Target, DUF1127 domain-containing protein from Paracoccaceae (possibly one domain of it): MAYISSHRTNGNVADLLAKVVATVKDALHRRTVYTRTLRELQSLNDRELNDLGMSRASLRHIAHEAAYGL

Starting binder, a nanobody numbered sequentially along the chain shown: QVQLQESGGGLVQPGGSLRLSCAASGSDLSDDIVGWYRQVPGKERELVATIIIDDIQGFADSARGRFTISRGNAKNTVYLQMNNLKPEDTAVYYCWSRDLDEGYTDTWGQGTQVTVSS

Here is the predicted structure of the unmutated complex.
């Protein structure tokens, strides 16, 4: 006689909700990183970019890699 | 307003190493573009190395693979580690920062001499 019924805890729902919130926060953070990084790269003039061997056409790709790791 | 002070320059033999330091005062550098320029007398300044927000780094071709740039833990210090130095690296090195949030303000240090000579 054991009426301790096996049951799933409600922790799975709370854990899922916390993961969704963290994912949304991370996505917003990544977009902020992208936007700030691109703004800083775009502040470099053509001479400065040339000194670094960068092209203005590549700056969005560079900022995207910084924000998203691609 | 930030003020920048360089240190670590000097005389070194070819193949040697130096570490330049830049200390910020008045504010920190955490949201700034920071980097190092160098200037040989009679020539224009050259951007050699930079850190952009979130650790994007850029290097001149002449420095790539030999120099590294980093921020210090307190976010008021920037370092340029220069390895395998060549006579062509002889120049005055300037710490530099750019603050985009306050009207694109560029700040320069006073410069530190690096001389690479046999």
């Amino acid at each position: 006689m054991a009426y301790i019924s096996s049951h799933r805890t409600n922790g799975n729902v709370a854990d899922l909700l916390a993961k969704v919130v963290a994912t949304v926060k991370d996505a917003l953070h990544r977009r902020t990183v992208y936007t700030r990084t691109l703004r800083e790269l775009q502040s470099l003039n053509d001479r400065e970019l040339n000194d670094l061997g960068m092209s203005r056409a590549s700056l969005r790709h560079i900022a995207h890699e910084a924000a998203y790791g691609l | 307003q930030v003020q920048l002070q360089e240190s670590g320059g000097g005389l070194v033999q070819p193949g040697g190493s130096l570490r330049l330091s830049c200390a910020a005062s008045g504010s920190d550098l955490s949201d700034d573009i920071v980097g190092w320029y160098r200037q040989v007398p009679g020539k224009e300044r050259e951007l050699v190395a930079t850190i952009i927000i979130d650790d994007i780094q850029g290097f001149a071709d002449s420095a790539r693979g030999r120099f590294t740039i980093s921020r210090g833990n307190a976010k008021n210090t920037v370092y340029l580690q220069m390895n395998n130095l060549k006579p062509e690296d002889t120049a005055v090195y300037y710490c530099w920062s750019r603050d985009l949030d306050e009207g694109y303000t560029d700040t320069w240090g006073q410069g530190t001499q690096v001389t690479v000579s046999s």

Nothing here was tested in the lab: the structures, and every effect on binding, are a model's predictions.

### Design 1: I53→V/I56→V

From what the model says, I53→V/I56→V likely enhanced binding relative to the baseline, which here was the starting nanobody. Both residues sit in CDR2. In the baseline, I53 lay against the target's R36, T37 and E40, and I56 against T37, I62 and A66. The valines touched less: V53 kept R36, and V56 kept T37. Fewer contacts don't explain a gain, though valine is smaller than isoleucine and may have fitted with less crowding. The swaps came together, so neither can be credited alone. This design became the baseline.

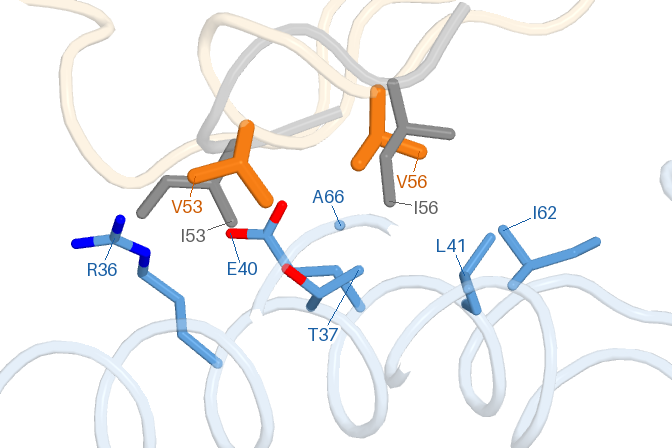
I53→V/I56→V near target residues R36, T37, E40, L41, I62 and A66, with the old side chains gray, the new ones orange and the target's residues blue. Dashes in these pictures mark polar contacts in a single prediction; the text follows the consensus of the predictions, so the two can differ.

### Design 2: I33→G

As a result of I33→G, predicted affinity toward the target was lost, and by a large margin. I33, in CDR1, had rested its side chain against the target's E40. Glycine has no side chain to do that, and only a hydrogen bond from its backbone to E40 remained. Nearby, the binder's L47 lost its contact with D51, and its L100 lost S43. The likely reason is the missing hydrophobic bulk, which one backbone bond did not replace. The baseline stayed as it was.

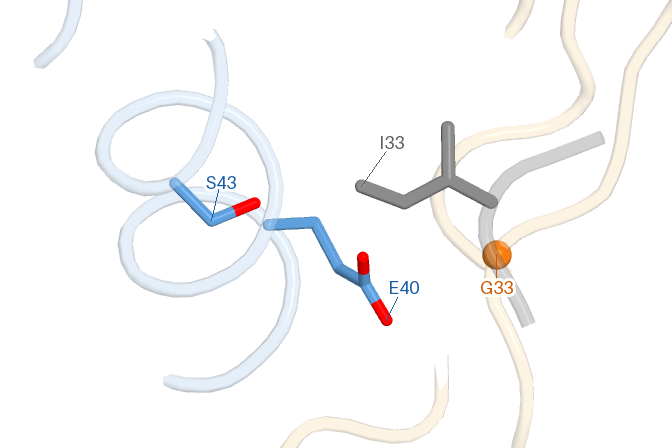
I33→G beside target residues E40 and S43.

### Design 3: I33→Q

For I33→Q, the predicted change in binding was a decrease, plain but smaller than glycine's at the same position. Q33 still lay against the target's E40 and added a hydrogen bond to S43. Around it, however, the binder's L47 gave up E48 and D51 for L44, and T50 lost L52. Glutamine is polar where isoleucine is greasy, so the new bond probably did not repay the lost hydrophobic character. The baseline was unchanged.

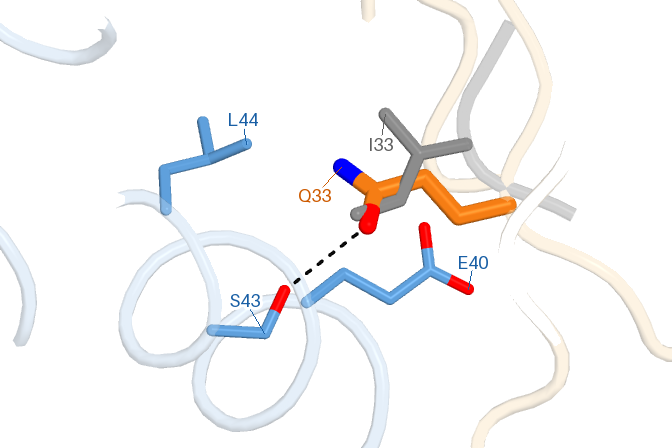
I33→Q beside target residues E40, S43 and L44.

### Design 4: V56→A

Scoring of V56→A against the target placed its predicted binding far below the baseline. V56, in CDR2, had been in firm contact with the target's T37. Alanine is smaller still, and it only grazed T37 and A66. The likely reason is that too little side chain was left to fill the space. The baseline kept V56.

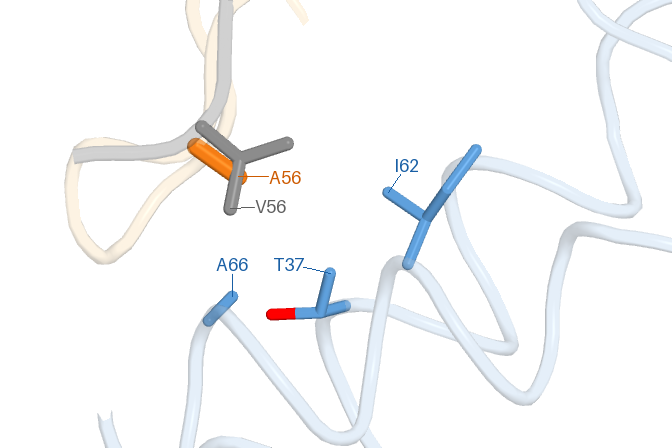
V56→A near target residues T37, I62 and A66.

### Design 5: D32→M/R98→G

With D32→M/R98→G in place, predicted binding to the target was much weaker than for the baseline. D32, in CDR1, had only brushed the target's E40. R98, in CDR3, had done far more: its side chain held a hydrogen bond to the backbone of S43 and a salt bridge with E48. The model could not place this variant on the target reliably, so its new contacts are unknown. Glycine can't form a salt bridge, which makes the R98 swap the likelier cause, but the pair was not separated. The baseline carried on.

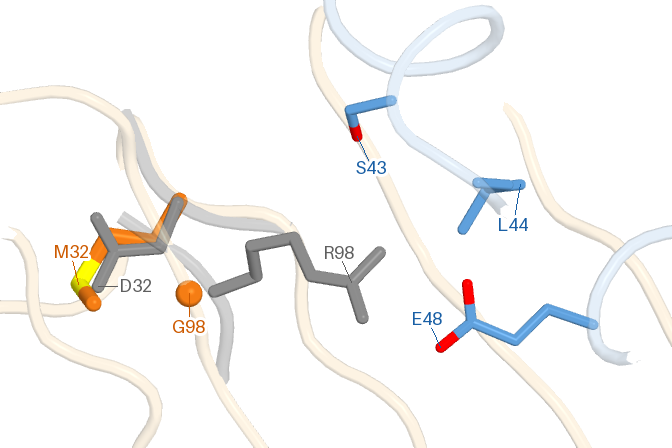
D32→M/R98→G laid onto the earlier design's pose, near target residues S43, L44 and E48.

### Design 6: Y104→I

With Y104→I in place, the binder appeared, by the model's estimate, to match the baseline. Y104, in CDR3, had rested against the target's S43, its side chain hydrogen-bonded to that residue's backbone. I104 merely skimmed S43 and, lacking a polar group, could not keep the bond. Elsewhere, D101 of the binder lost its salt bridge with R39, while R98 gained a hydrogen bond to S43. These changes may have offset one another. The baseline kept Y104.

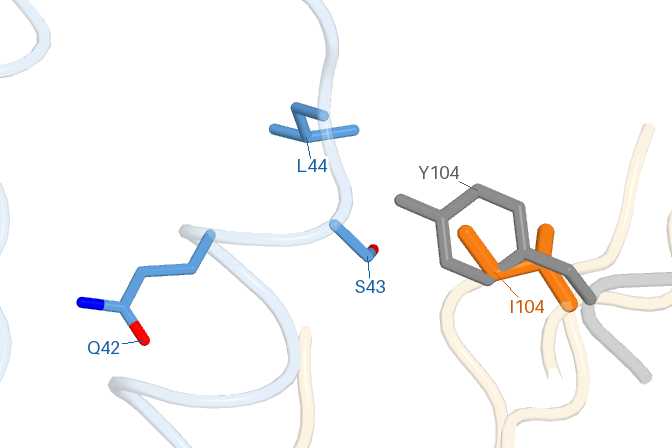
Y104→I near target residues Q42, S43 and L44.

### Design 7: D31→E/Y104→H

From what the model says, D31→E/Y104→H likely had no effect on binding. In CDR1, E31 kept the negative charge of D31 and, like it, just brushed the target's E40. In CDR3, H104 lost the contact with S43 and the hydrogen bond to its backbone. The level result suggests that the Y104 contact contributes little, although two small effects could have cancelled. The baseline did not change.

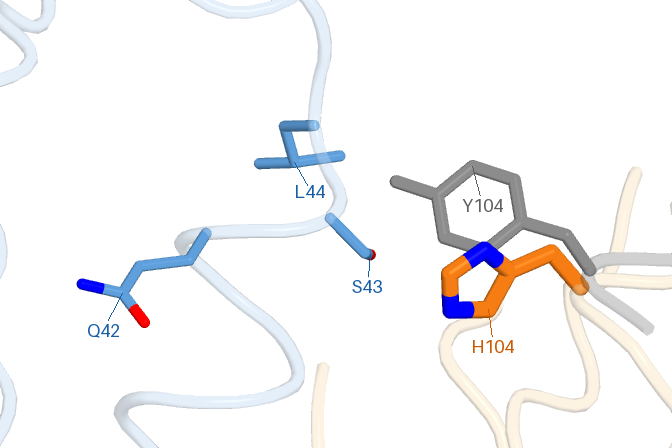
Y104→H, from the D31→E/Y104→H design, near target residues Q42, S43 and L44.

### Design 8: D54→Y

As a result of D54→Y, predicted affinity toward the target was gained. In the baseline, D54 in CDR2 had no lasting contact with the target. Y54 lay against V33 and R36. A large aromatic side chain can cover both a hydrophobic residue and the long side chain of an arginine, which probably accounts for the gain. This design became the new baseline.

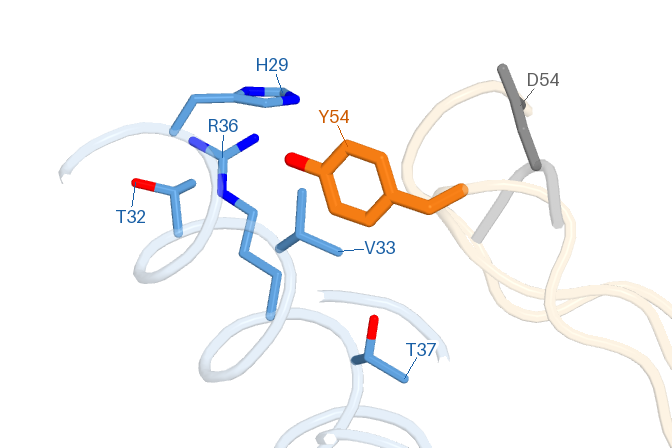
D54→Y near target residues H29, T32, V33, R36 and T37.

### Design 9: F59→G/L100→A

For F59→G/L100→A, the predicted change in binding was a large decrease. F59, at the end of CDR2, had lightly touched the target's D51 and L52, and G59 only grazed L52. In CDR3, L100 had covered R39, E40 and S43, whereas A100 kept E40 alone. The binder's R64 also lost its hydrogen bond to the backbone of L52. Both swaps removed hydrophobic bulk, a likely reason for the loss, but their shares can't be told apart. The baseline stayed in place.

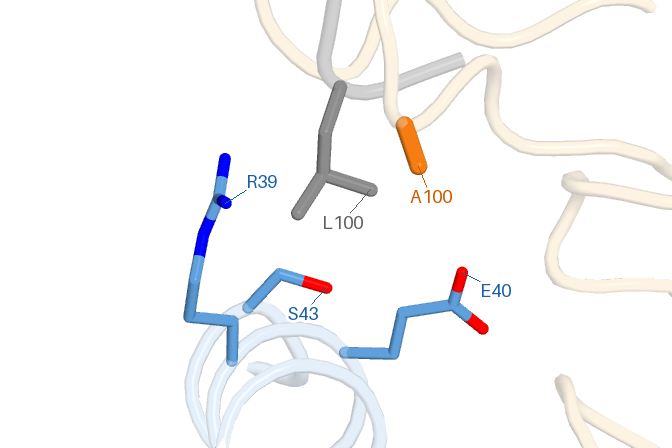
L100→A, from the F59→G/L100→A design, near target residues R39, E40 and S43.

### Design 10: F59→R

Scoring of F59→R against the target placed its predicted binding below the baseline, a plain drop. F59 had made light contact with the target's D51 and L52, and R59 kept only a faint touch on L52. L52 is hydrophobic, so a charged side chain was probably a poorer neighbor for it than an aromatic one. The baseline kept F59.

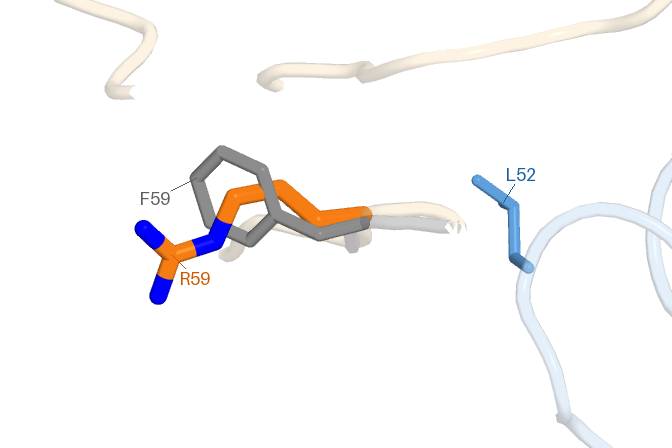
F59→R beside target residue L52.

### Design 11: D32→K

With D32→K in place, predicted binding to the target was about the same as for the baseline. The swap reversed the charge at this CDR1 position. D32 had only skimmed the target's E40, and K32 made no lasting contact at all. The residue probably sits too far out for its charge to matter much. The baseline was kept.

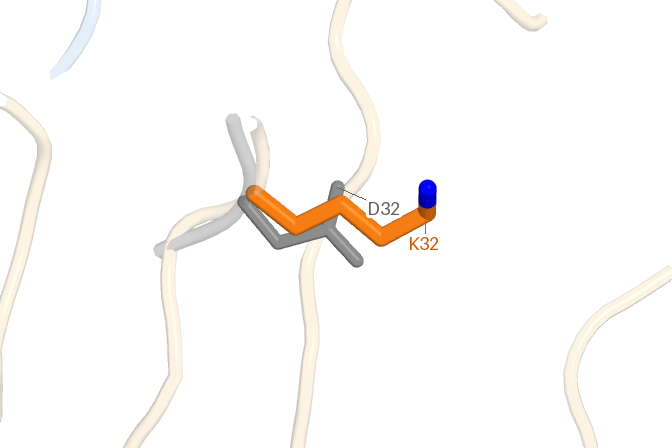
D32→K, with no target residue close enough to be drawn.

### Design 12: I33→L/Y54→R

With I33→L/Y54→R in place, the binder appeared to underperform the baseline by a wide margin, according to the model. L33 held on to the target's E40 and also reached L44. Y54 had covered V33 and R36, but R54 held neither. Arginine beside the target's own R36 sets like charges near each other, a plausible reason for the lost contact. The design does not show how much of the drop belongs to either swap. The baseline kept I33 and Y54.

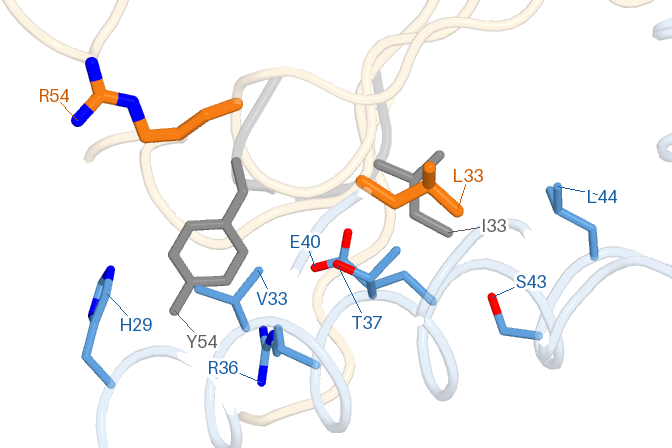
I33→L/Y54→R near target residues H29, V33, R36, T37, E40, S43 and L44.

### Design 13: D101→E/Y104→R

From what the model says, D101→E/Y104→R likely had no effect on binding. Both residues are in CDR3. E101 kept the salt bridge that D101 had made with the target's R39, as its matching negative charge would allow. R104 rested against S43, just as Y104 had. With both contacts preserved, a level result is unsurprising. The baseline was unchanged.

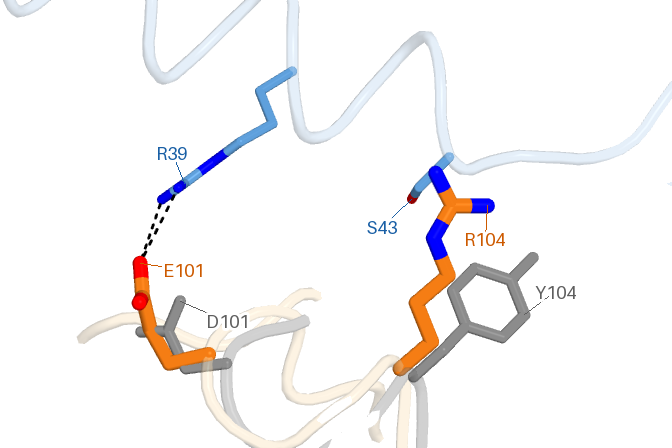
D101→E/Y104→R beside target residues R39 and S43.

### Design 14: Y104→F

As a result of Y104→F, predicted affinity toward the target was neither gained nor lost. The swap removed a hydroxyl group and kept the aromatic ring. F104 lay against the target's S43 as Y104 had, so the hydroxyl probably adds little here. The baseline kept Y104.

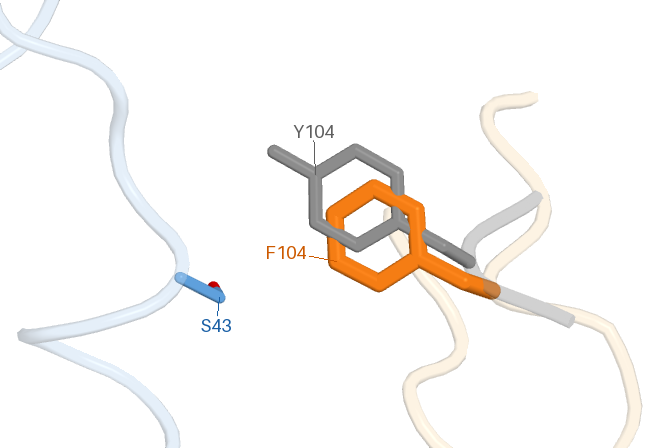
Y104→F beside target residue S43.

### Design 15: I52→L

For I52→L, the predicted change in binding was an increase. This CDR2 residue touched the target's E40 and L41 both before and after, and leucine is as large and as hydrophobic as isoleucine, so its own contacts don't explain the gain. The differences lay around it. D31 gained a backbone hydrogen bond to R36, R98 a hydrogen bond to S43, and D101 a salt bridge with R36, while V53 lost R36 and L100 lost S43. The added polar contacts may account for the improvement. This design became the baseline.

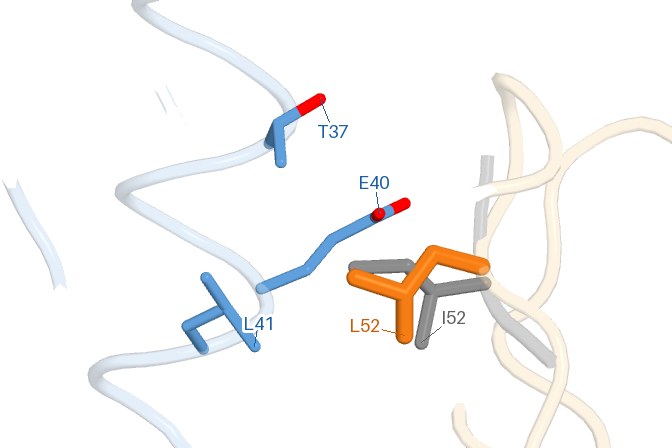
I52→L near target residues T37, E40 and L41.

### Design 16: I33→M/L100→V

Scoring of I33→M/L100→V against the target placed its predicted binding level with the baseline. M33 kept the target's E40 and added L44. V100 covered R36, R39 and E40, and its backbone formed a hydrogen bond to R39. In exchange, the binder's R45 lost its backbone bond to R47, L47 lost D51, and T50 lost L52. Both new residues are hydrophobic, like those they replaced, and the gains and losses may have balanced. The baseline was not replaced.

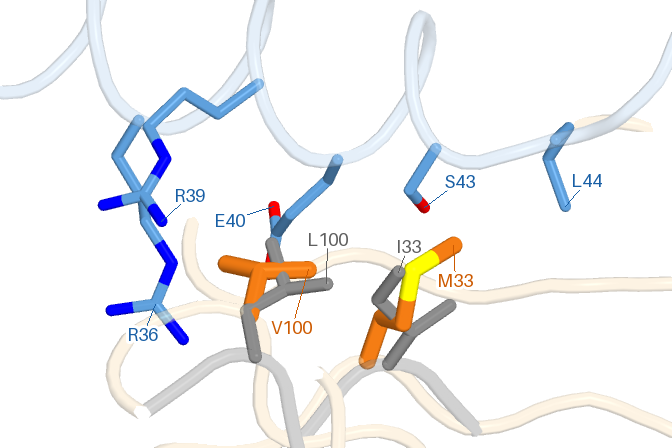
I33→M/L100→V near target residues R36, R39, E40, S43 and L44.

### The best design

The overall best was the I52→L design, which also carries I53→V, I56→V and D54→Y. Its predicted binding is far better than the starting nanobody's.

Best design: QVQLQESGGGLVQPGGSLRLSCAASGSDLSDDIVGWYRQVPGKERELVATILVYDVQGFADSARGRFTISRGNAKNTVYLQMNNLKPEDTAVYYCWSRDLDEGYTDTWGQGTQVTVSS

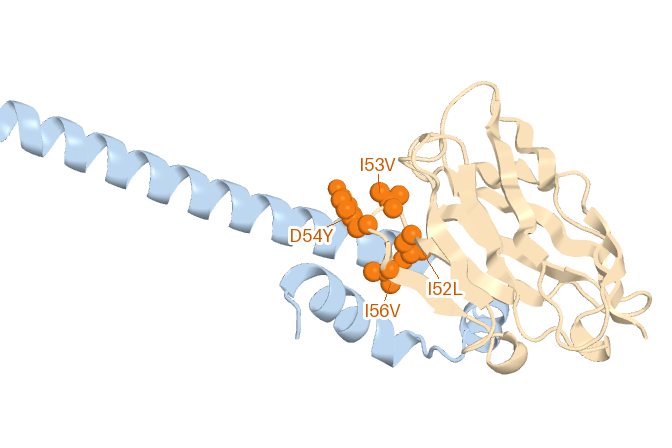
The whole final complex, with the target pale blue, the binder pale orange and the side chains that differ from the start shown as orange spheres.

### What this target wants from a binder

The predictions favor a hydrophobic CDR2 and CDR1 surface, flanked by charged residues from CDR3.

Position 33 faces E40 and favors a hydrophobic side chain. Glycine and glutamine both lost ground there, methionine held level alongside L100→V, and leucine was tried only in a losing pair. Position 56, against T37, favors valine over alanine. Valine's edge over isoleucine is less certain, because it arrived together with I53→V. Position 52 favors leucine, and position 54 favors tyrosine against V33 and R36. Aspartate was poorer at 54, and arginine fell in a pair that leaves its share unclear.

Position 59 favors phenylalanine near L52 over arginine. Position 100 seems to need hydrophobic bulk: valine held level in a pair, while alanine was part of a large loss.

For charge, a negative residue at 101 suits R39, and in the best design R36 too. Arginine at 98 is worth keeping for S43 and E48, though its removal was tested only alongside another swap. Positions 32 and 104 look forgiving, since lysine at 32 and isoleucine or phenylalanine at 104 changed little.

The main things to avoid are shrinking the side chains at 33 and 56, putting polar or charged groups where hydrophobic ones sit at 33 and 59, and adding positive charge beside R36.